Minibinder design against a Pseudomonas FluMu N-terminal domain protein

The target is the Mu-like prophage FluMu N-terminal domain-containing protein from Pseudomonas.

Target sequence: MAKPIKGDSAEQSAPPVVAQVKYRDTVYRTRTLILQGGRALPVKAFTVAVNQDDEQALAYLAAHPDLELIQE

Starting minibinder: SEDERKKRAGIMALGRLLMELRKLGSPKVNTAIRIFNLYVREIAPEASFREFIQFVKDLANYLKDEKEIANAVREFAEMLKAMQ

Backbone model:
């Protein structure tokens, strides 16, 4: 009998831990980035971090002229 | 500091302005109020007065399709700049 399981990976979609993608803000140490739908992303210490599965935020950040992807 | 005091006063004044603008019934003003509340909680403690002024300008840009409303917020930002 099959178990109704979300996610077939060892890393289930538990809310507390999602890998982050970080961008460097080359202009402001602190600001609020406002996405088209009114969703806001905080920049702190020249850095904004979003979940790696956050497609809307990633698309916005990648297109933003002031932001640079931080590869760690 | 004087900049920190100006920032706090500006934040309170922006809150009052947004509540007045809310009376015009725009859904975008309701969203701007939520963005403002998040800013106050998460960003404002670490932000400079100059960075707060930039937040006000960014909020005006979010509201740009509401010309009268955006102009009021933009004028508020200009008043803050004059205090620097």
């Amino acid at each position: 009998m099959a178990k109704p399981i979300k996610g077939d990976s060892a890393e289930q979609s538990a809310p507390p831990v999602v890998a982050q993608v970080k961008y460097r803000d080359t202009v402001y140490r602190t600001r609020t980035l406002i996405l088209q739908g009114g969703r806001a992303l905080p920049v702190k210490a020249f850095t904004v971090a979003v979940n790696q599965d956050d497609e809307q935020a990633l698309a916005y950040l990648a297109a933003h002229p002031d932001l640079e992807l931080i590869q760690e | 500091s004087e900049d920190e005091r100006k920032k706090r006063a500006g934040i309170m004044a922006l809150g009052r302005l947004l509540m007045e603008l809310r009376k015009l019934g725009s859904p975008k003003v309701n969203t701007a109020i939520r963005i403002f509340n998040l800013y106050v909680r998460e960003i404002a403690p670490e932000a400079s007065f100059r960075e707060f002024i930039q937040f006000v300008k960014d909020l005006a840009n979010y509201l740009k399709d509401e010309k009268e409303i955006a102009n009021a917020v933009r004028e508020f930002a200009e008043m803050l700049k004059a205090m620097q």

All structures and effects on binding described here come from computational prediction, not from laboratory measurement.

R50D replaces Arg50, which lies in the binder's helix 3 and rests against target Tyr28. Predicted binding is stronger than for the starting design, so this variant becomes the working design. Asp50 only grazes Tyr28, so added contact does not explain the gain. Removing a positive charge near target Arg29 and Arg31 may help.

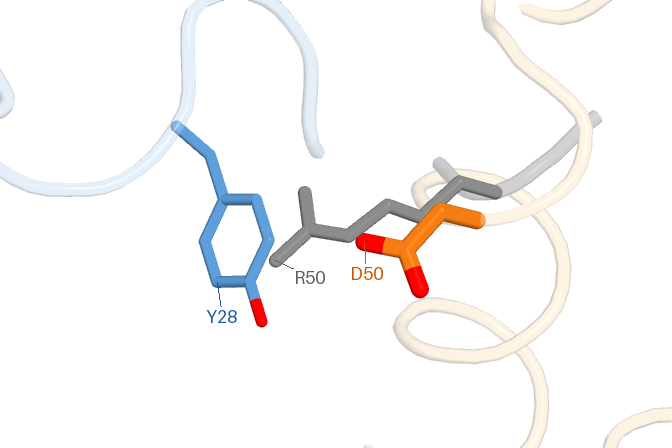
R50D beside target Tyr28, with the old side chain in gray, the new one in orange and the target in blue. The close-ups each come from a single predicted structure, whose polar contacts are dashed; the text counts only contacts that most of the models share.

F55L changes Phe55 in helix 3, whose ring lies against target Thr32. Compared with the working design, the variant ranks lower for predicted binding and is dropped. Leu55 scarcely reaches Thr32. Elsewhere, binder Leu59 gains contact with target Ile34, while binder Ile43 loses target Pro42. The smaller side chain probably fills the space over Thr32 less well.

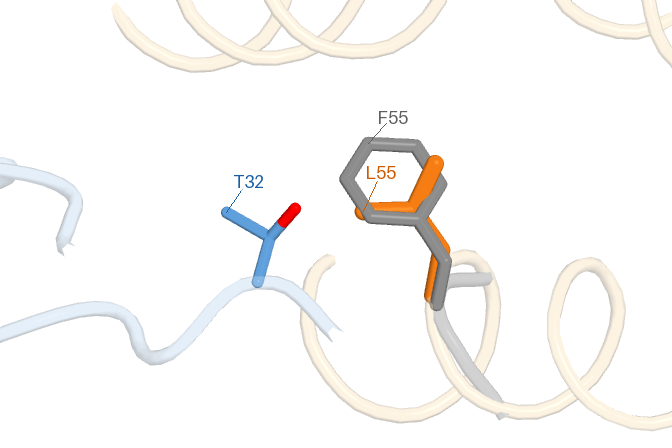
F55L with target Thr32, the old binder laid onto the new pose.

L38K alters Leu38 in helix 2, which has no consistent contact with the target. The result is a better predicted binder, and the mutation is kept. Lys38 has no consistent contact either, so the interface offers no direct explanation.

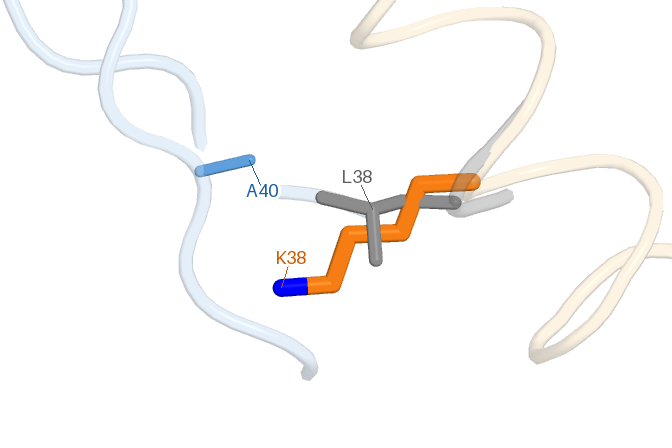
L38K with target Ala40.

I43K replaces Ile43 in helix 2, which sits against target Pro42 and Lys44. Carrying it, the binder is expected to attach far less firmly, and Ile43 stays. No reliable binding arrangement emerges. A positive charge beside target Lys44 and Arg31 is a plausible cause.

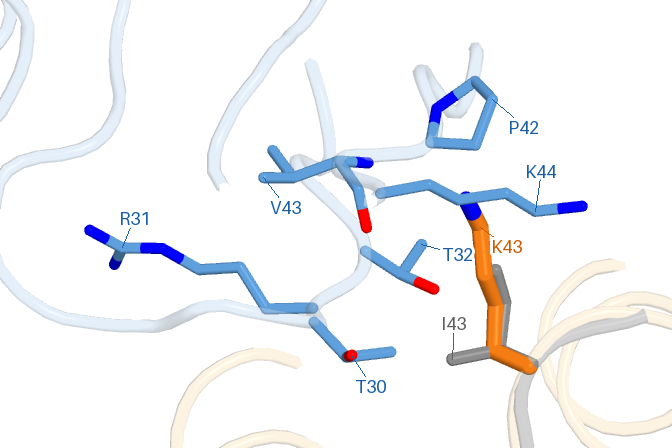
I43K laid onto the earlier design's pose, with target Thr30 to Thr32 and Pro42 to Lys44.

E51T changes Glu51 in helix 3, which touches target Tyr28 and Thr30 and hydrogen bonds to the Thr30 backbone. The mutation greatly impairs predicted binding and is discarded. The binder can no longer be placed with confidence. Threonine is uncharged and probably too short to make the backbone bond.

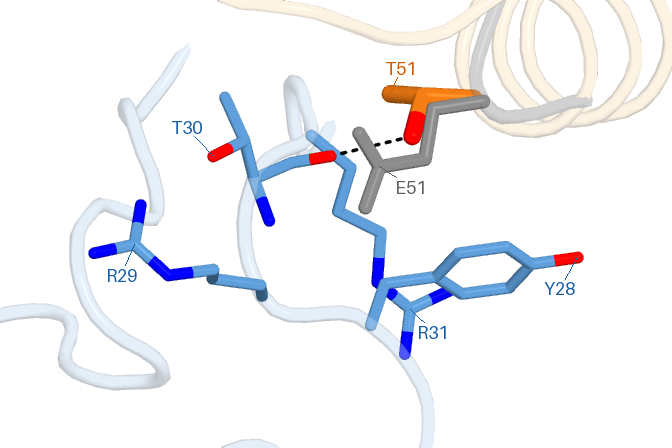
E51T with target Tyr28, Arg29, Thr30 and Arg31.

E51Q turns the same glutamate, with its bond to target Thr30, into an amide. The modelled complex is much less stable, so Glu51 remains. The variant's position on the target is uncertain. Since glutamine has nearly the same size and shape, the loss suggests that the charged carboxylate itself matters.

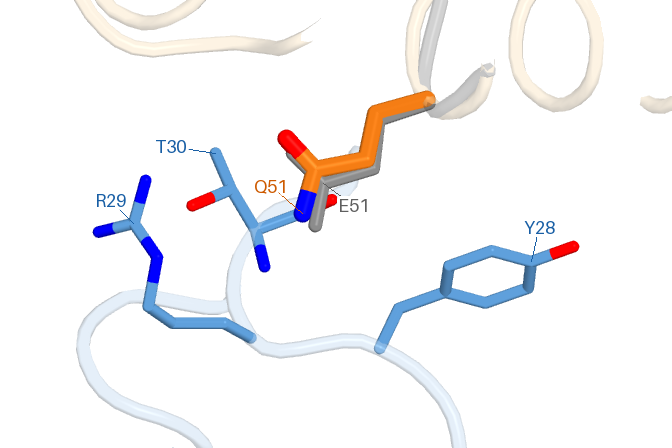
E51Q laid onto the earlier design's pose, with target Tyr28, Arg29 and Thr30.

E51L puts a hydrophobic side chain where Glu51 meets target Tyr28 and Thr30. Computed binding strength is far below that of the working design, which is unchanged. Again there is no dependable model of the complex. Leucine's side chain cannot hydrogen bond, and any packing it offers apparently fails to compensate.

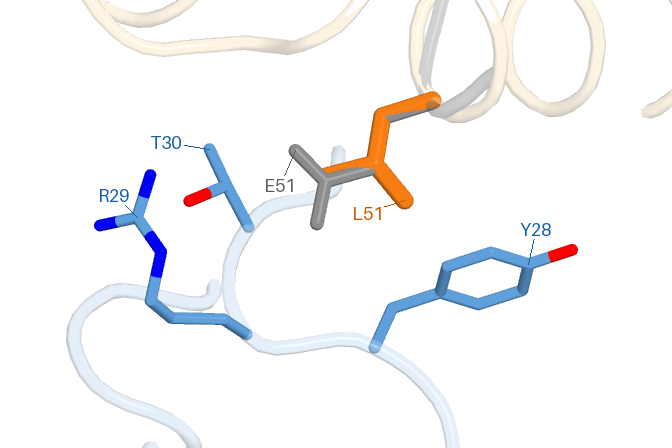
E51L laid onto the earlier design's pose, with target Tyr28, Arg29 and Thr30.

Y62H replaces Tyr62 in helix 3, which covers target Ile34 and Gly38. The variant ranks far below the working design for predicted binding and is set aside. His62 keeps Ile34 but loses Gly38, while binder Ile43 picks up target Arg31. Glycine leaves its backbone open to a broad ring, and the smaller, more polar histidine probably covers this patch poorly.

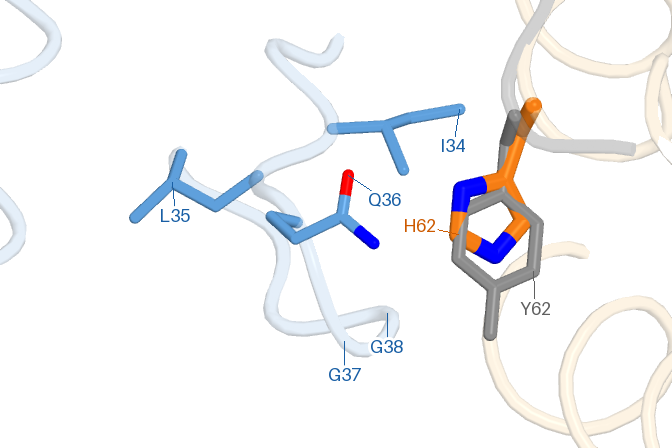
Y62H with the target stretch from Ile34 to Gly38.

I43Q exchanges Ile43, still against target Pro42 and Lys44, for a neutral polar residue. The prediction is a better binder, and the mutation joins the working design. Gln43 touches target Thr30 and Pro42, and hydrogen bonds to Thr32 and to the backbones of Arg31 and Val43. Binder Ala47 also comes to rest on Thr30. An amide can both donate and accept hydrogen bonds, which likely lets it link two target strands as isoleucine cannot.

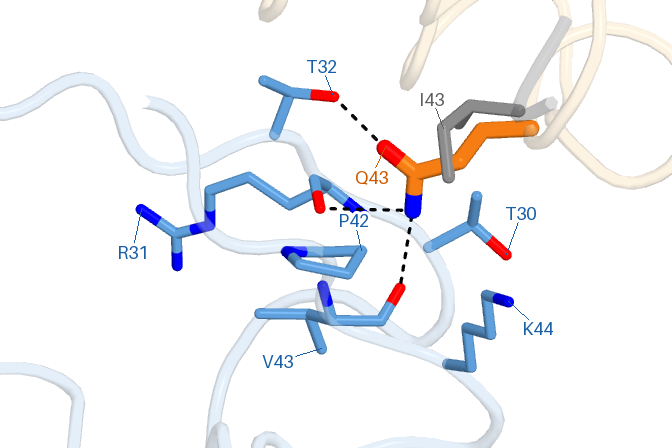
I43Q with target Thr30 to Thr32 and Pro42 to Lys44.

D50T removes the charge of binder Asp50, which only brushes target Tyr28. The binder is expected to attach about as firmly as before, and Asp50 is retained. Thr50 makes the same marginal contact. This suggests that the earlier gain here owes more to losing arginine than to acquiring a negative charge.

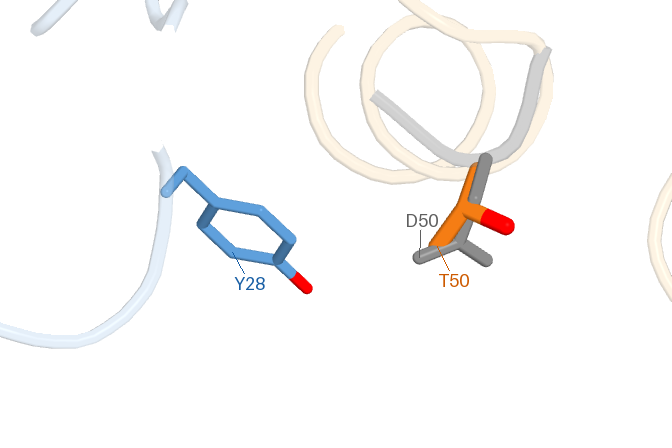
D50T with target Tyr28.

Y39I changes Tyr39 in helix 2, which has only slight contact with target Thr32. It sharply weakens predicted binding and is not kept. Ile39 does settle against Thr32, but binder Phe55 loses its contact there. The new contact may come at the cost of a more useful one, or the tyrosine may support the binder's own fold.

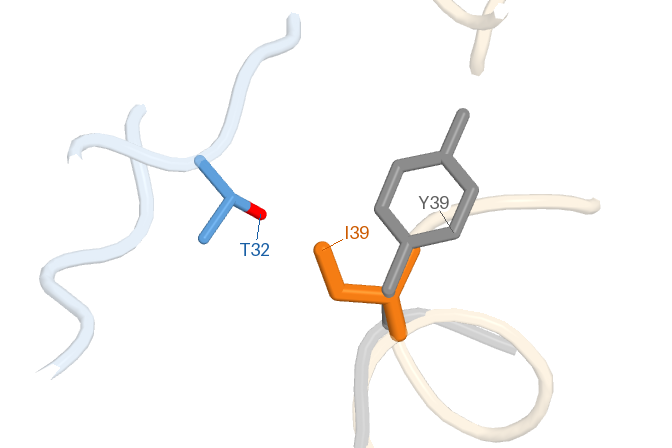
Y39I with target Thr32.

D58M replaces Asp58 in helix 3, which skims target Arg31, Thr32 and Ile34. The complex is predicted to be far less stable, so Asp58 stays. Met58 lies against target Leu33 and Ile34, and these closer contacts do not explain the loss. More hydrophobic contact need not make a better design.

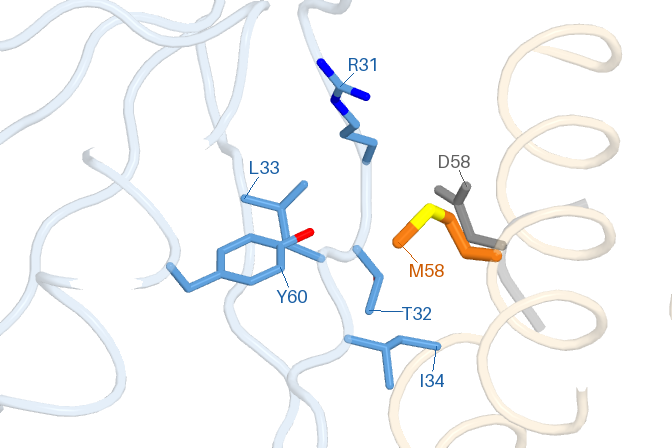
D58M with target Arg31 to Ile34 and Tyr60.

E51S shortens Glu51, which now bonds to the backbones of both target Arg29 and Thr30 while touching Tyr28 and Thr30. Predicted binding is much weaker than for the working design, and the variant is dropped. Ser51 has no lasting target contact, and the binder shifts. Binder Thr31 leaves target Gly38, and binder Gln43 and Gln54 lose their hydrogen bonds to target Thr32 and Tyr28, respectively. The glutamate thus appears to hold the wider interface in register.

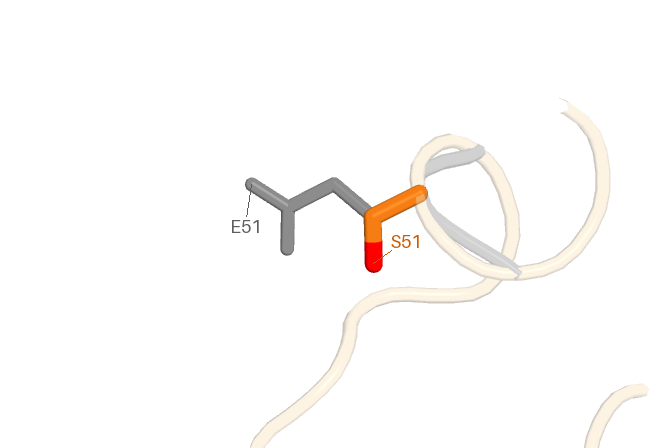
E51S, with the old binder laid onto the new pose.

A47Q enlarges Ala47, a binder loop residue resting on target Thr30. Against the working design, it ranks far lower for computed binding and is rejected. No trustworthy bound arrangement is found. There is probably little room here for more than a methyl group.

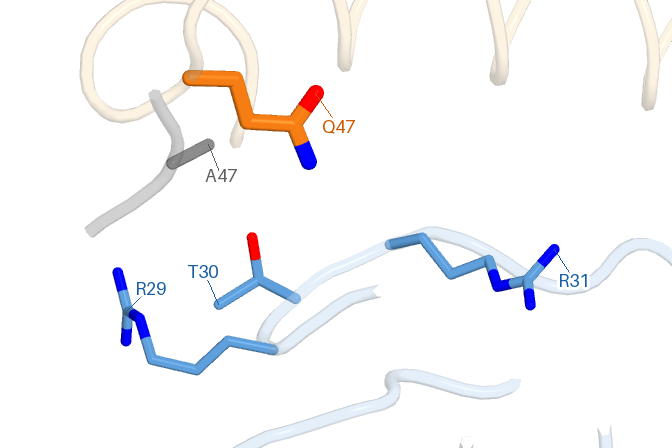
A47Q with target Arg29, Thr30 and Arg31.

L59E places a charge at Leu59 in helix 3, which lightly touches target Ile34. The result is a far worse predicted binder, so Leu59 remains. How the variant would sit on the target is unclear. A carboxylate may be costly beside hydrophobic Ile34, or may disturb packing between the binder's helices.

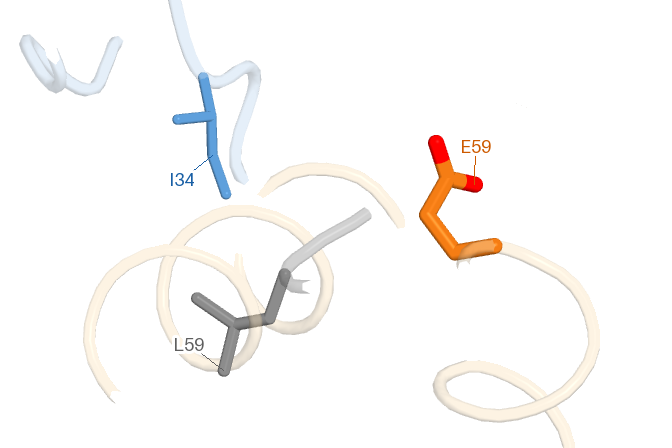
L59E laid onto the earlier design's pose, with target Ile34.

F55Y adds a hydroxyl to Phe55, the ring over target Thr32. With it, the binder is expected to hold less firmly, and phenylalanine is kept. Tyr55 still lies on Thr32, so the contacts do not account for the drop. The hydroxyl may be partly buried without a partner.

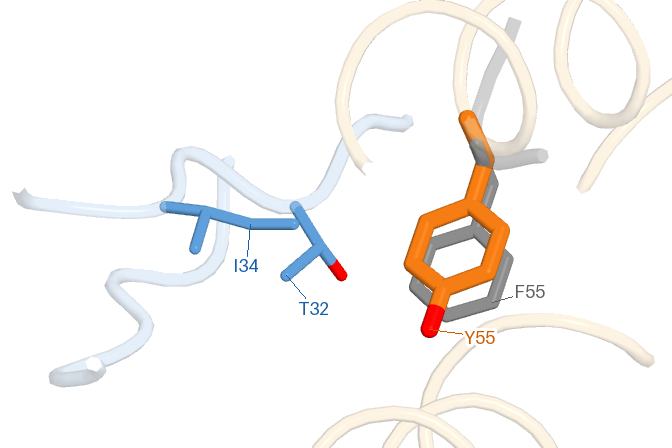
F55Y with target Thr32 and Ile34.

E51P substitutes proline for Glu51, the partner of the target backbone at Arg29 and Thr30. It severely impairs modelled binding and is discarded. Pro51 touches only Tyr28, and binder Gln43 loses its contact with target Pro42 and its bonds to Thr32 and Val43. Binder Asp50 gains packing and a hydrogen bond with target Tyr28, and binder Phe55 reaches target Ile34. These gains apparently cannot replace the carboxylate's bonds, and proline may also distort the helix.

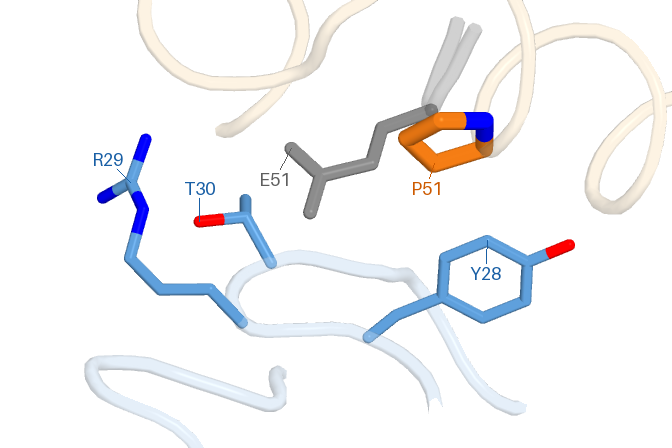
E51P with target Tyr28, Arg29 and Thr30.

Q43N takes one methylene from Gln43, which touches target Thr30 and Pro42 and bonds to Arg31, Thr32 and Val43. The computed complex is much less stable, so Gln43 stays. Asn43 keeps Thr30 and the backbone bonds to Arg31 and Val43, but loses Pro42 and the bond to Thr32. The amide seems to need glutamine's reach to engage the whole site.

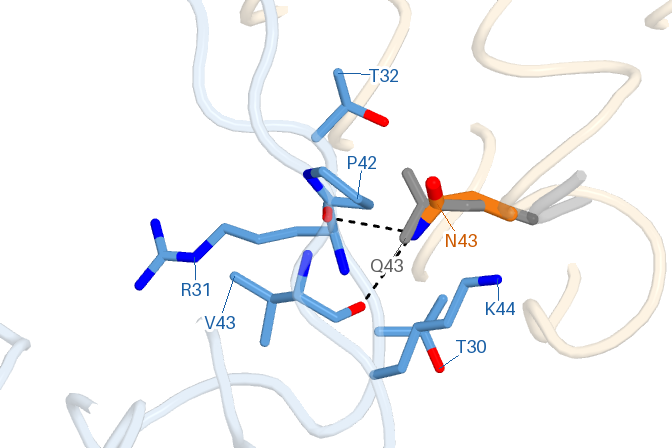
Q43N with target Thr30 to Thr32 and Pro42 to Lys44.

Y62F removes the hydroxyl from Tyr62, which lies over target Ile34 and Gly38. Predicted binding is about level with the working design, which keeps tyrosine. Phe62 preserves both contacts. Read alongside Y62H, this suggests that the six-membered ring does the work and the hydroxyl is dispensable.

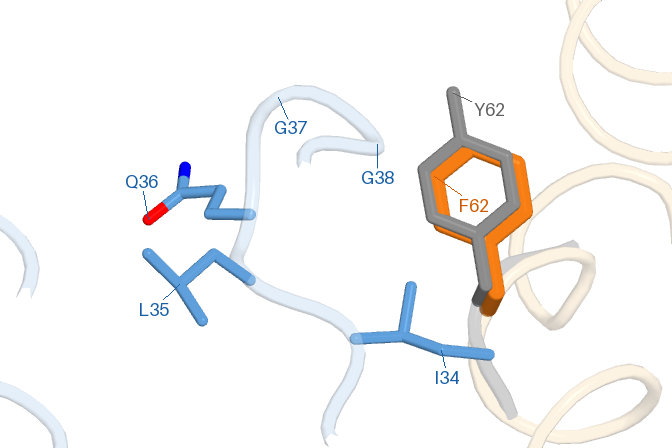
Y62F with the target stretch from Ile34 to Gly38.

The best design overall carries L38K+I43Q+R50D. It ranks far above the starting design for predicted binding, and its interface is modelled with confidence.

Final sequence: SEDERKKRAGIMALGRLLMELRKLGSPKVNTAIRIFNKYVREQAPEASFDEFIQFVKDLANYLKDEKEIANAVREFAEMLKAMQ

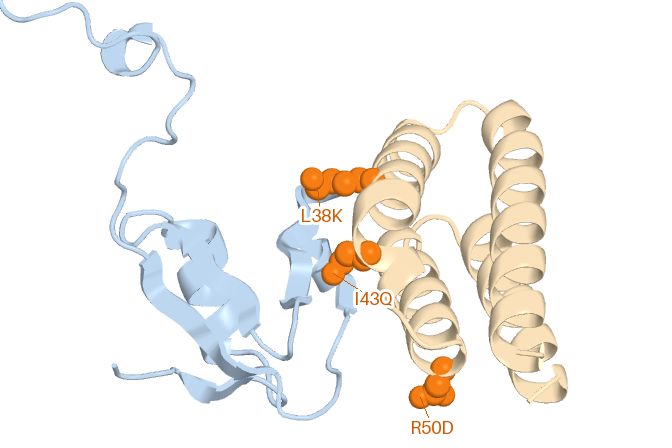
The final complex, with the target in pale blue, the binder in pale orange and the side chains that differ from the start as orange spheres.

For this target, the predictions favor a binder with two precise polar anchors. Position 51 needs glutamate to bond to the target backbone at Arg29 and Thr30, and every substitute tried, even glutamine, does far worse. Position 43 does best with glutamine, a neutral amide long enough to connect target Arg31, Thr32 and Val43. Lysine and asparagine are both disfavored there.

Around these anchors, the predictions favor phenylalanine at binder position 55 over target Thr32, tyrosine or phenylalanine at 62 over target Ile34 and Gly38, and a small residue at 47 against target Thr30. Binder Thr31, Ile35 and Gln54 also make contacts, though no variant tests them. At the margins, aspartate or threonine is preferred to arginine at 50, and lysine to leucine at 38. The models argue against a negative charge at 59, and against trading binder Tyr39 or Asp58 for an aliphatic side chain merely to gain contact.